User: The target is Spore coat protein U domain-containing protein, from Chitinophagaceae.

Target sequence: MKKILFAALALAGTFQMAQANTLTINNLTNCTLRCGISYYGDVMVPPGLSTYTSTPGNDISSLKLEFLAVNGSYLQLVSGITPSYSSGAGMPSPVCPTPMGYLTLSWAQASPTANATMIIF

Starting nanobody, numbered sequentially along the chain: EVQLVESGGGLVQAGGSLRLSCAASGSDIIRADSRWYRQAPGKQRELVASIFLGGYTNYVDSVKGRFTISRDNAENTLYLQMNSLKPEDTAVYYCWDFIFGPDSRAYWGQGTQVTVSS

All structures and binding outcomes here are computed, not measured.

Might a nanobody with G54F and Y56E be expected to bind the target more poorly?

Advisor: Yes, far poorer binding is expected. In the starting binder's CDR2, G54 grazes target T82 and Y56 rests on target P112. The mutant has no reliable pose. Phenylalanine may crowd the target loop, and a charged glutamate may be a poor replacement for a ring against proline, but the two effects cannot be separated.

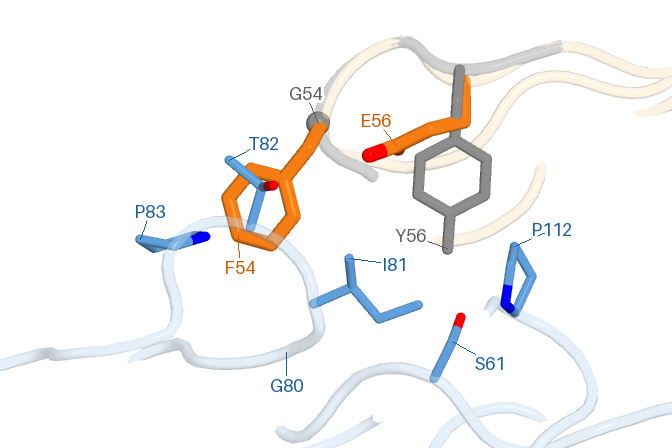
G54F and Y56E overlaid on the starting pose near target T82 and P112, with old side chains gray, new ones orange and target residues blue. Each close-up shows one of several predicted models, with close polar atoms joined by dashes; only those that persist from model to model count as bonds in the text.

User: Is the target predicted to be bound less tightly after L53M and G101A?

Advisor: Yes, much less tightly, by prediction. Binder L53 in CDR2 lies against target S62 and V78, while the backbone of G101 in CDR3 hydrogen-bonds to target K64. Both swaps are chemically modest, yet the mutant cannot be placed with confidence, and the contacts do not say why. The start remains the running best.

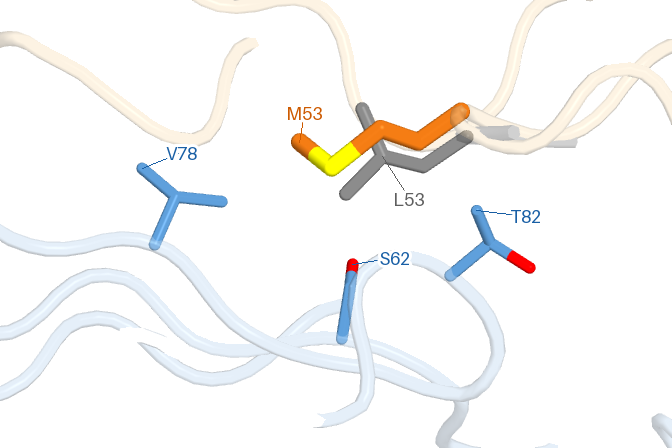
L53M overlaid on the starting pose, beside target S62, V78 and T82.

User: If F52L and P102G were the only differences from the running best, would predicted binding remain the same?

Advisor: No, it is predicted to increase. In CDR2, F52 only skims target Y39 and S61, whereas L52 settles against target P112, a nonpolar ring suited to leucine. In CDR3, P102's backbone hydrogen bond to target R34 fades to a light touch with glycine, and binder L53 loses its packing on target S62. The new leucine contact may outweigh those losses, though neither swap is tested alone. Both carry forward.

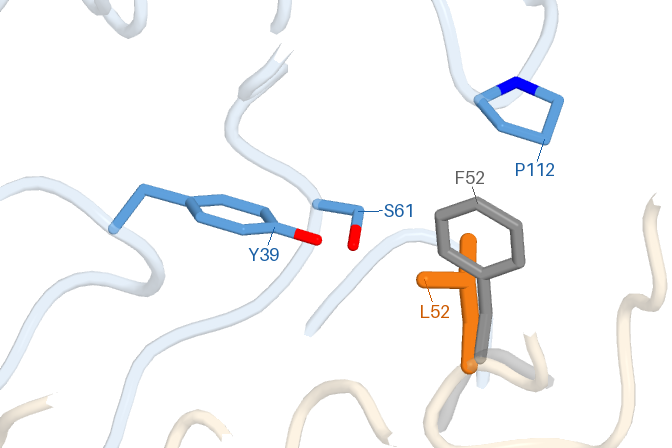
F52L with target Y39, S61 and P112.

User: Might adding I30T and D103K be expected to make for poorer binding?

Advisor: Yes, much poorer binding is expected. Binder I30 in CDR1 brushes target Q76 and V78, and D103 in CDR3 brushes target R34 and D42. No dependable pose emerges after the swaps, and such faint contacts do not explain so large a drop.

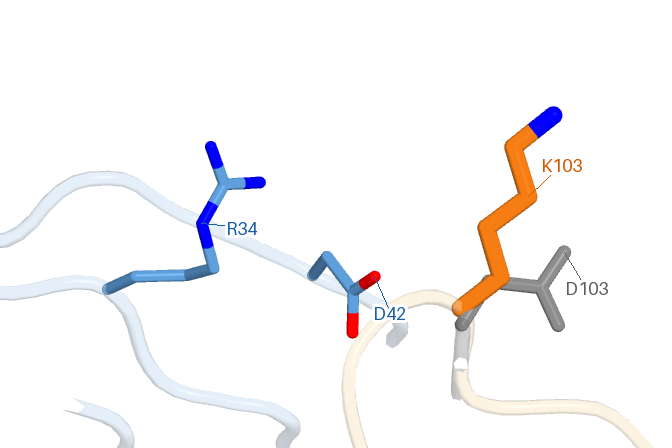
D103K beside target R34 and D42.

User: Is the target expected to be held less tightly if I30T comes with D103G instead?

Advisor: Yes, the predicted hold is far weaker than the running best's. The same light contacts are at stake, and again the pose is uncertain. Suspicion falls on the shared I30T, which makes a hydrophobic side chain smaller and more polar, but both mutants also remove binder D103.

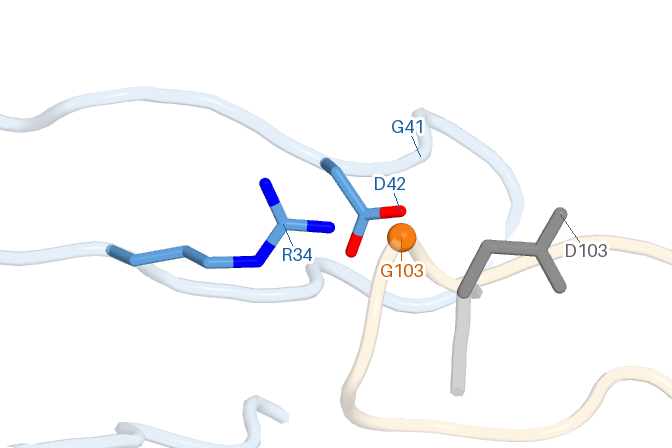
D103G overlaid on the earlier pose, near target R34, G41 and D42.

User: With D33E and F100N as the only changes, would computed binding stay the same?

Advisor: No, it is predicted to fall sharply. Binder D33 in CDR1 touches and hydrogen-bonds to target Y39. F100 in CDR3 nestles among target G36, I37, S38, S62, L63 and K64. The mutant has no trustworthy pose. A small, polar asparagine probably cannot fill the ring's place, and glutamate's extra length may misalign the hydrogen bond.

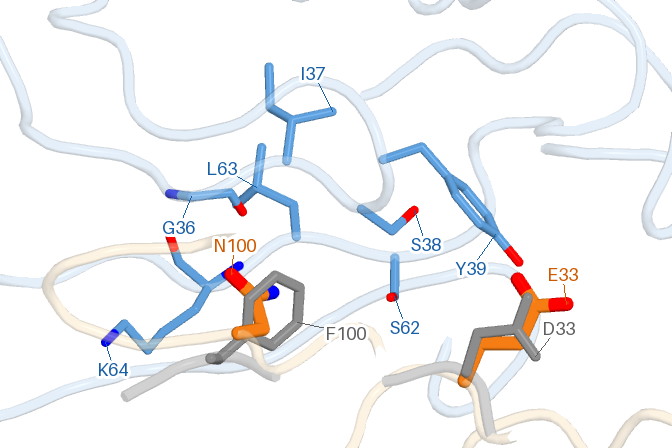
D33E and F100N overlaid on the earlier pose, with target G36 to Y39 and S62 to K64.

User: Might the mutant with I30T and F100L be expected to bind more poorly?

Advisor: Yes, it is expected to bind far more poorly. Leucine keeps binder position 100 hydrophobic but lacks the flat ring that spans the target's G36 to S38 and S62 to K64 stretches, so shape may matter. However, there is no firm pose to inspect, and I30T could account for the loss too.

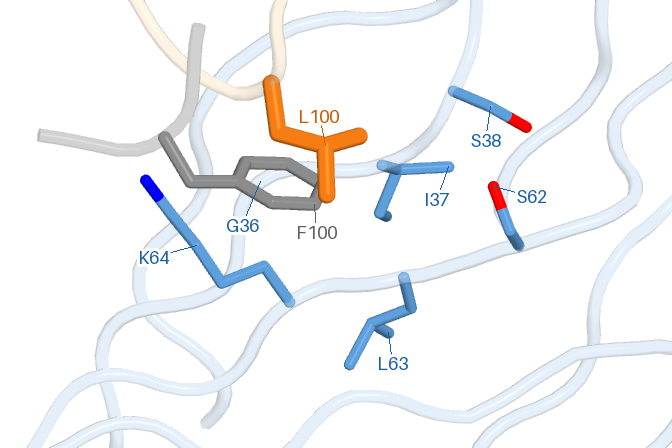
F100L among target G36 to S38 and S62 to K64.

User: Is the target predicted to be bound less tightly after L53N and G101H?

Advisor: No, about equally tightly in the prediction. Binder position 53 trades faint contacts with target S62, V78 and T82 for faint ones with I81 and T82. H101 loses glycine's backbone hydrogen bond to target K64, but binder G102 takes it over, and binder D103 gains a salt bridge to target R34. CDR3 seems able to compensate, so glycine is not essential at 101. Neither swap is kept.

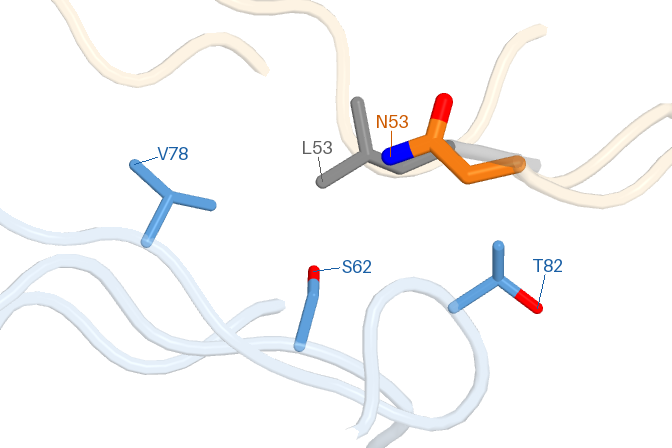
L53N near target S62, V78 and T82.

User: If R35T and D103Y were the only differences from the running best, would modelled binding remain the same?

Advisor: Yes, computed binding stays about the same. Binder R35 in CDR1 leans on target Y39 and hydrogen-bonds to Y39, N58 and the G57 backbone, while the short threonine makes no lasting contact. Y103 grazes target R34 and D42 as aspartate does, and binder L53 regains its packing on target S62. Either the arginine's network is worth less than it looks, or the other changes offset its loss. The running best stands.

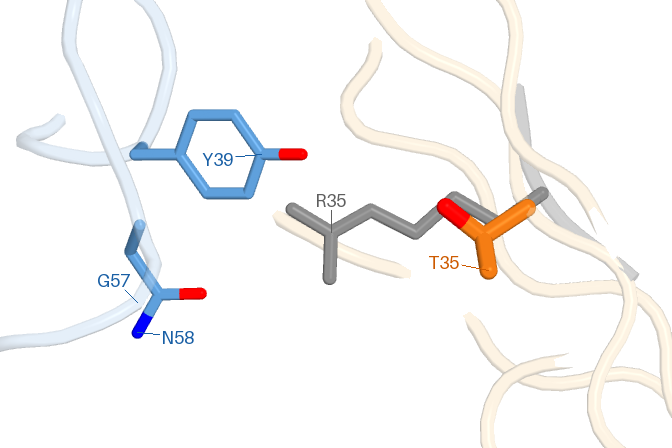
R35T with target Y39, G57 and N58.

User: Might F98I with F100L be expected to weaken binding?

Advisor: Yes, far weaker binding is expected. In the binder's CDR3, F98 covers target I37, S38 and Y39, next to the patch under binder F100. With both rings replaced, no reliable pose remains, suggesting that hydrophobicity alone is not enough here.

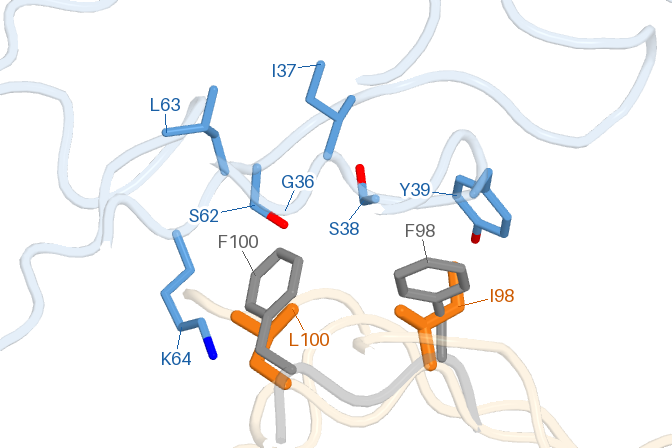
F98I and F100L overlaid on the earlier pose, with target G36 to Y39 and S62 to K64.

User: Is the target expected to be bound less tightly after G101P and S104D?

Advisor: Yes, a steep decrease is predicted. Binder G101's backbone hydrogen-bonds to target K64, while S104 in CDR3 fits against target G36 and G41 and hydrogen-bonds to D42 through both backbone and side chain. The mutant's placement is uncertain. Proline may distort the loop, and aspartate could repel target D42.

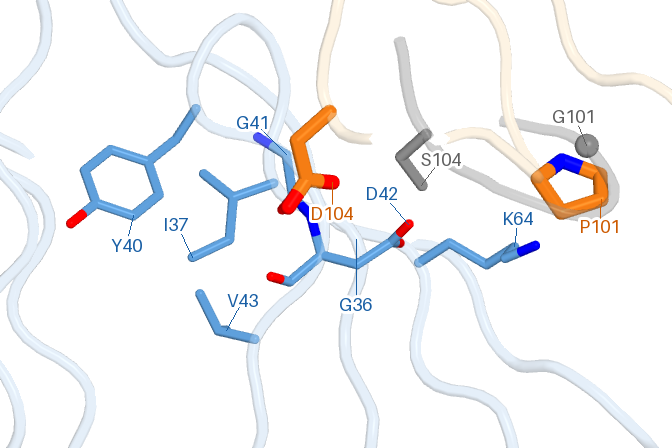
G101P and S104D overlaid on the earlier pose, near target G41, D42 and K64.

User: If R31I and D103K were the only differences from the running best, would predicted binding remain the same?

Advisor: No, it is predicted to increase. Neither arginine nor isoleucine at CDR1 position 31 contacts the target consistently. Binder D103 lightly touches target R34 and D42, K103 touches only D42, and binder L53 gains packing against target S62. A positive charge may suit the acidic D42, though no salt bridge appears and R31I could contribute indirectly. The result also casts more suspicion on I30T in its earlier pairing with D103K. Both swaps join F52L and P102G in the running best.

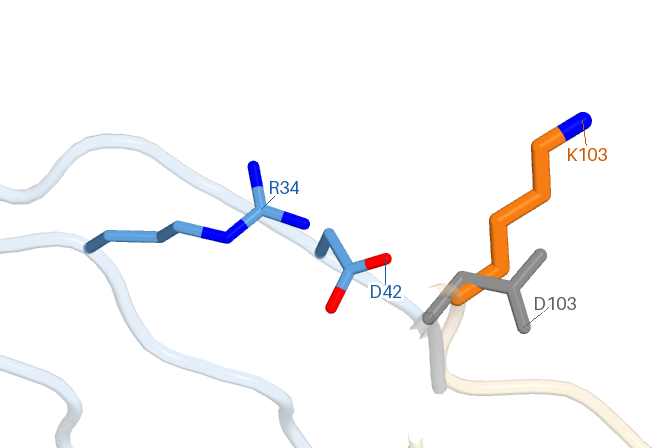
D103K with target R34 and D42.

User: Might the mutant with K103G and R105G be expected to bind more poorly?

Advisor: Yes, far poorer binding is expected. Binder G103 skims target D42 just as lysine does, and CDR3 position 105 has no steady contact either way, so the contacts do not explain it. Losing two positive charges or loosening the loop might be responsible.

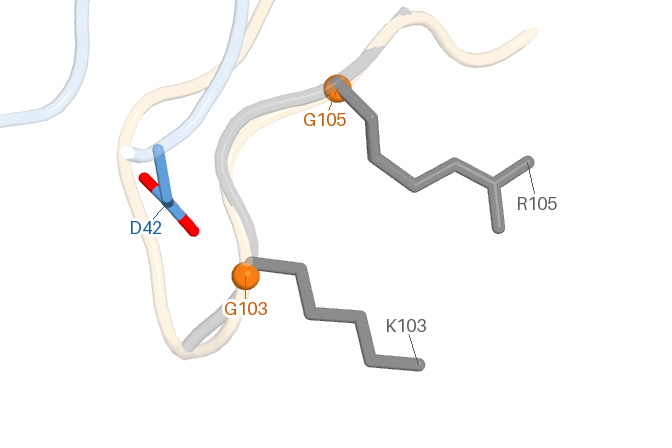
K103G and R105G with target D42.

User: Is the target predicted to be bound less tightly after Y56I and S104L?

Advisor: Yes, much less tightly, as modelled. Binder Y56 now rests on target I81 and P112, and S104 sits against target G41 while hydrogen-bonding to D42. No credible pose survives. Leucine is bulkier than serine and lacks its hydroxyl, and isoleucine may not reach as far as tyrosine. Either could matter.

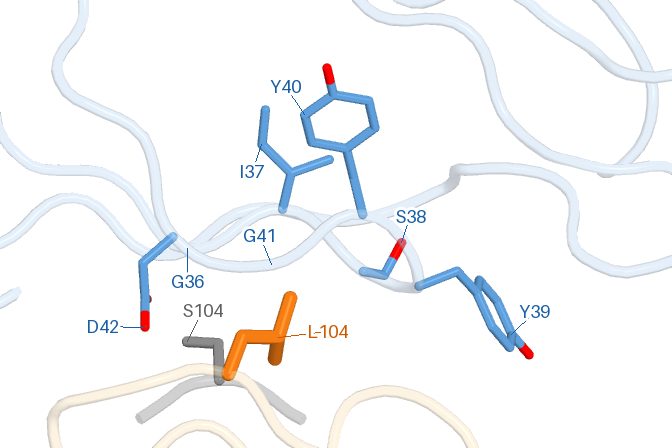
S104L overlaid on the earlier pose, beside target G36, G41 and D42.

User: With only G54N and K103D changed, would computed binding stay the same?

Advisor: No, it is predicted to drop greatly. Binder G54 and K103 only graze target T82 and D42, respectively, yet the mutant has no settled pose. Aspartate returns a negative charge near D42, but earlier designs dock with it, so a side chain at 54 may be part of the problem.

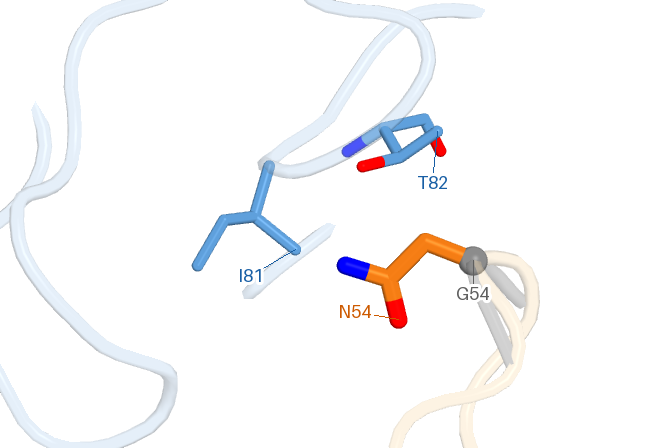
G54N overlaid on the earlier pose, near target I81 and T82.

User: Might I30T with F100Y be expected to give poorer binding?

Advisor: Yes, poorer binding is expected. Binder Y100 still lies against target G36, L63 and K64, and it hydrogen-bonds to the S62 side chain and the S38, S62 and L63 backbones. However, it loses phenylalanine's packing on target I37, S38 and S62. T30 gives up light contacts with target K64, Q76 and V78, and binder R35 loses its hydrogen bonds to target Y39 and G57. The site appears to accommodate another aromatic ring, but the new bonds apparently do not repay the combined losses.

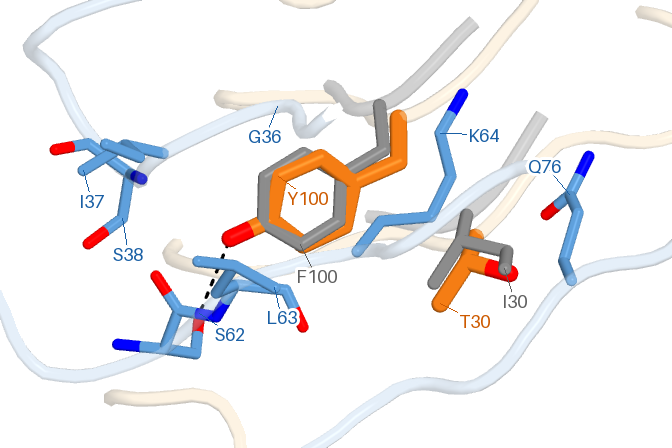
F100Y and I30T with target S38, S62, L63, K64 and Q76.

User: Is the target expected to be held less tightly after I30M and L53Q?

Advisor: Yes, far less tightly, by prediction. Binder M30 turns a faint touch on target V78 into close packing, and Q53 exchanges leucine's contact with target S62 for a hydrogen bond to the T82 backbone. These reasonable-looking contacts leave the drop unexplained.

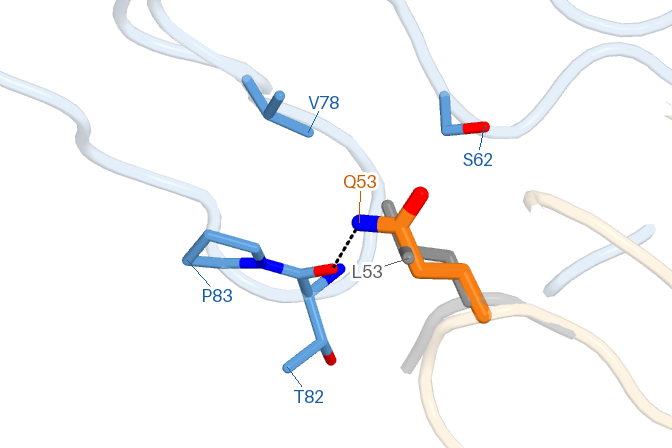
L53Q with target S62, V78, T82 and P83.

User: If Y56I and S104Y were the only differences from the running best, would modelled binding remain the same?

Advisor: No, a large decrease is predicted. The binder loses the ring that meets target I81 and P112 and the serine that bonds to target D42, and it cannot be placed reliably. Tyrosine has a hydroxyl but is probably too large beside target G41. As with S104L, Y56I could be responsible instead.

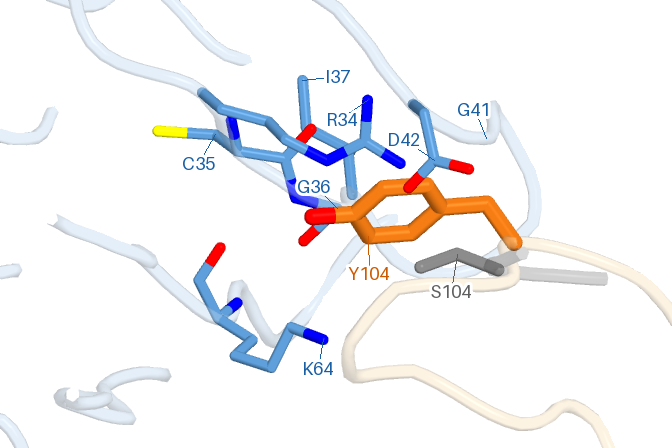
S104Y overlaid on the earlier pose, near target G36, G41 and D42.

User: Might the mutant with F98Y and F100T be expected to bind more poorly?

Advisor: Yes, it is expected to bind far more poorly. Binder F98 lies on target S38 and Y39, and F100 fills the neighbouring patch reaching to target K64. The mutant's pose is unresolved. Threonine probably leaves much of that patch uncovered, and the added hydroxyl at 98 cannot be judged separately.

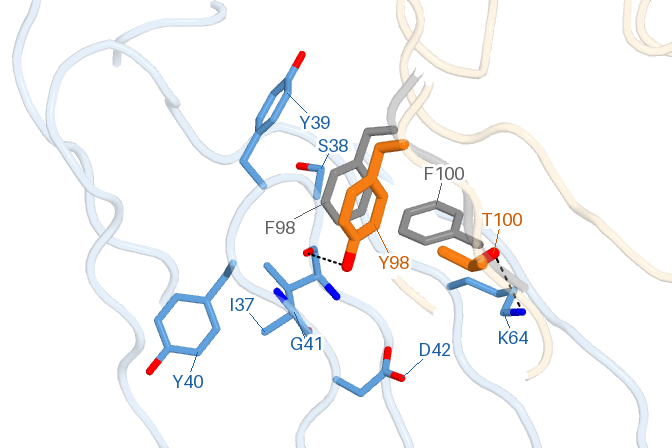
F98Y and F100T with target I37, S38, Y39 and K64.

User: Which design is best overall?

Advisor: The one with R31I, F52L, P102G and D103K. It has a confidently modelled interface and is predicted to bind far better than the start.

Its sequence: EVQLVESGGGLVQAGGSLRLSCAASGSDIIIADSRWYRQAPGKQRELVASILLGGYTNYVDSVKGRFTISRDNAENTLYLQMNSLKPEDTAVYYCWDFIFGGKSRAYWGQGTQVTVSS

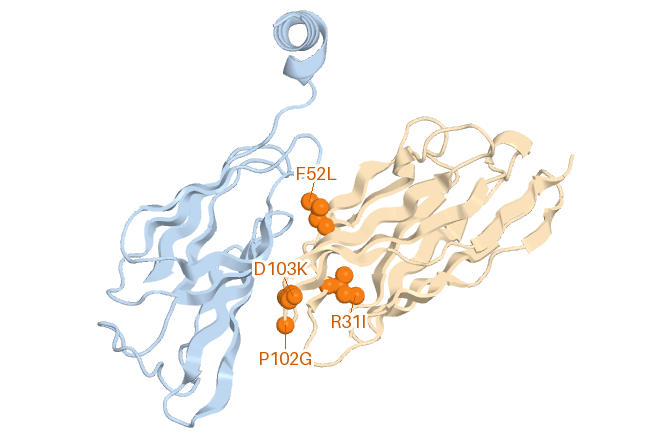
The final complex, with the target pale blue, the binder pale orange and side chains that differ from the start as orange spheres.

User: What does this target want from a binder?

Advisor: The predictions favor phenylalanines at binder 98 and 100, covering target G36 to Y39 and S62 to K64. They also favor a small hydrogen-bonding serine at 104 against target G41 and D42, with the CDR3 backbone reaching target K64 and R34. Binder D33, R35 and W96 surround target Y39, although R35 appears replaceable. In CDR2, L52 and Y56 supply nonpolar surface for target P112, and the best design puts lysine at 103 near target D42.

The predictions discourage removing the rings at binder 56, 98 or 100, adding bulk or negative charge at 104, giving 54 a side chain, replacing I30, or putting glycine at both 103 and 105. Since all swaps come in pairs, each single-position preference remains an inference.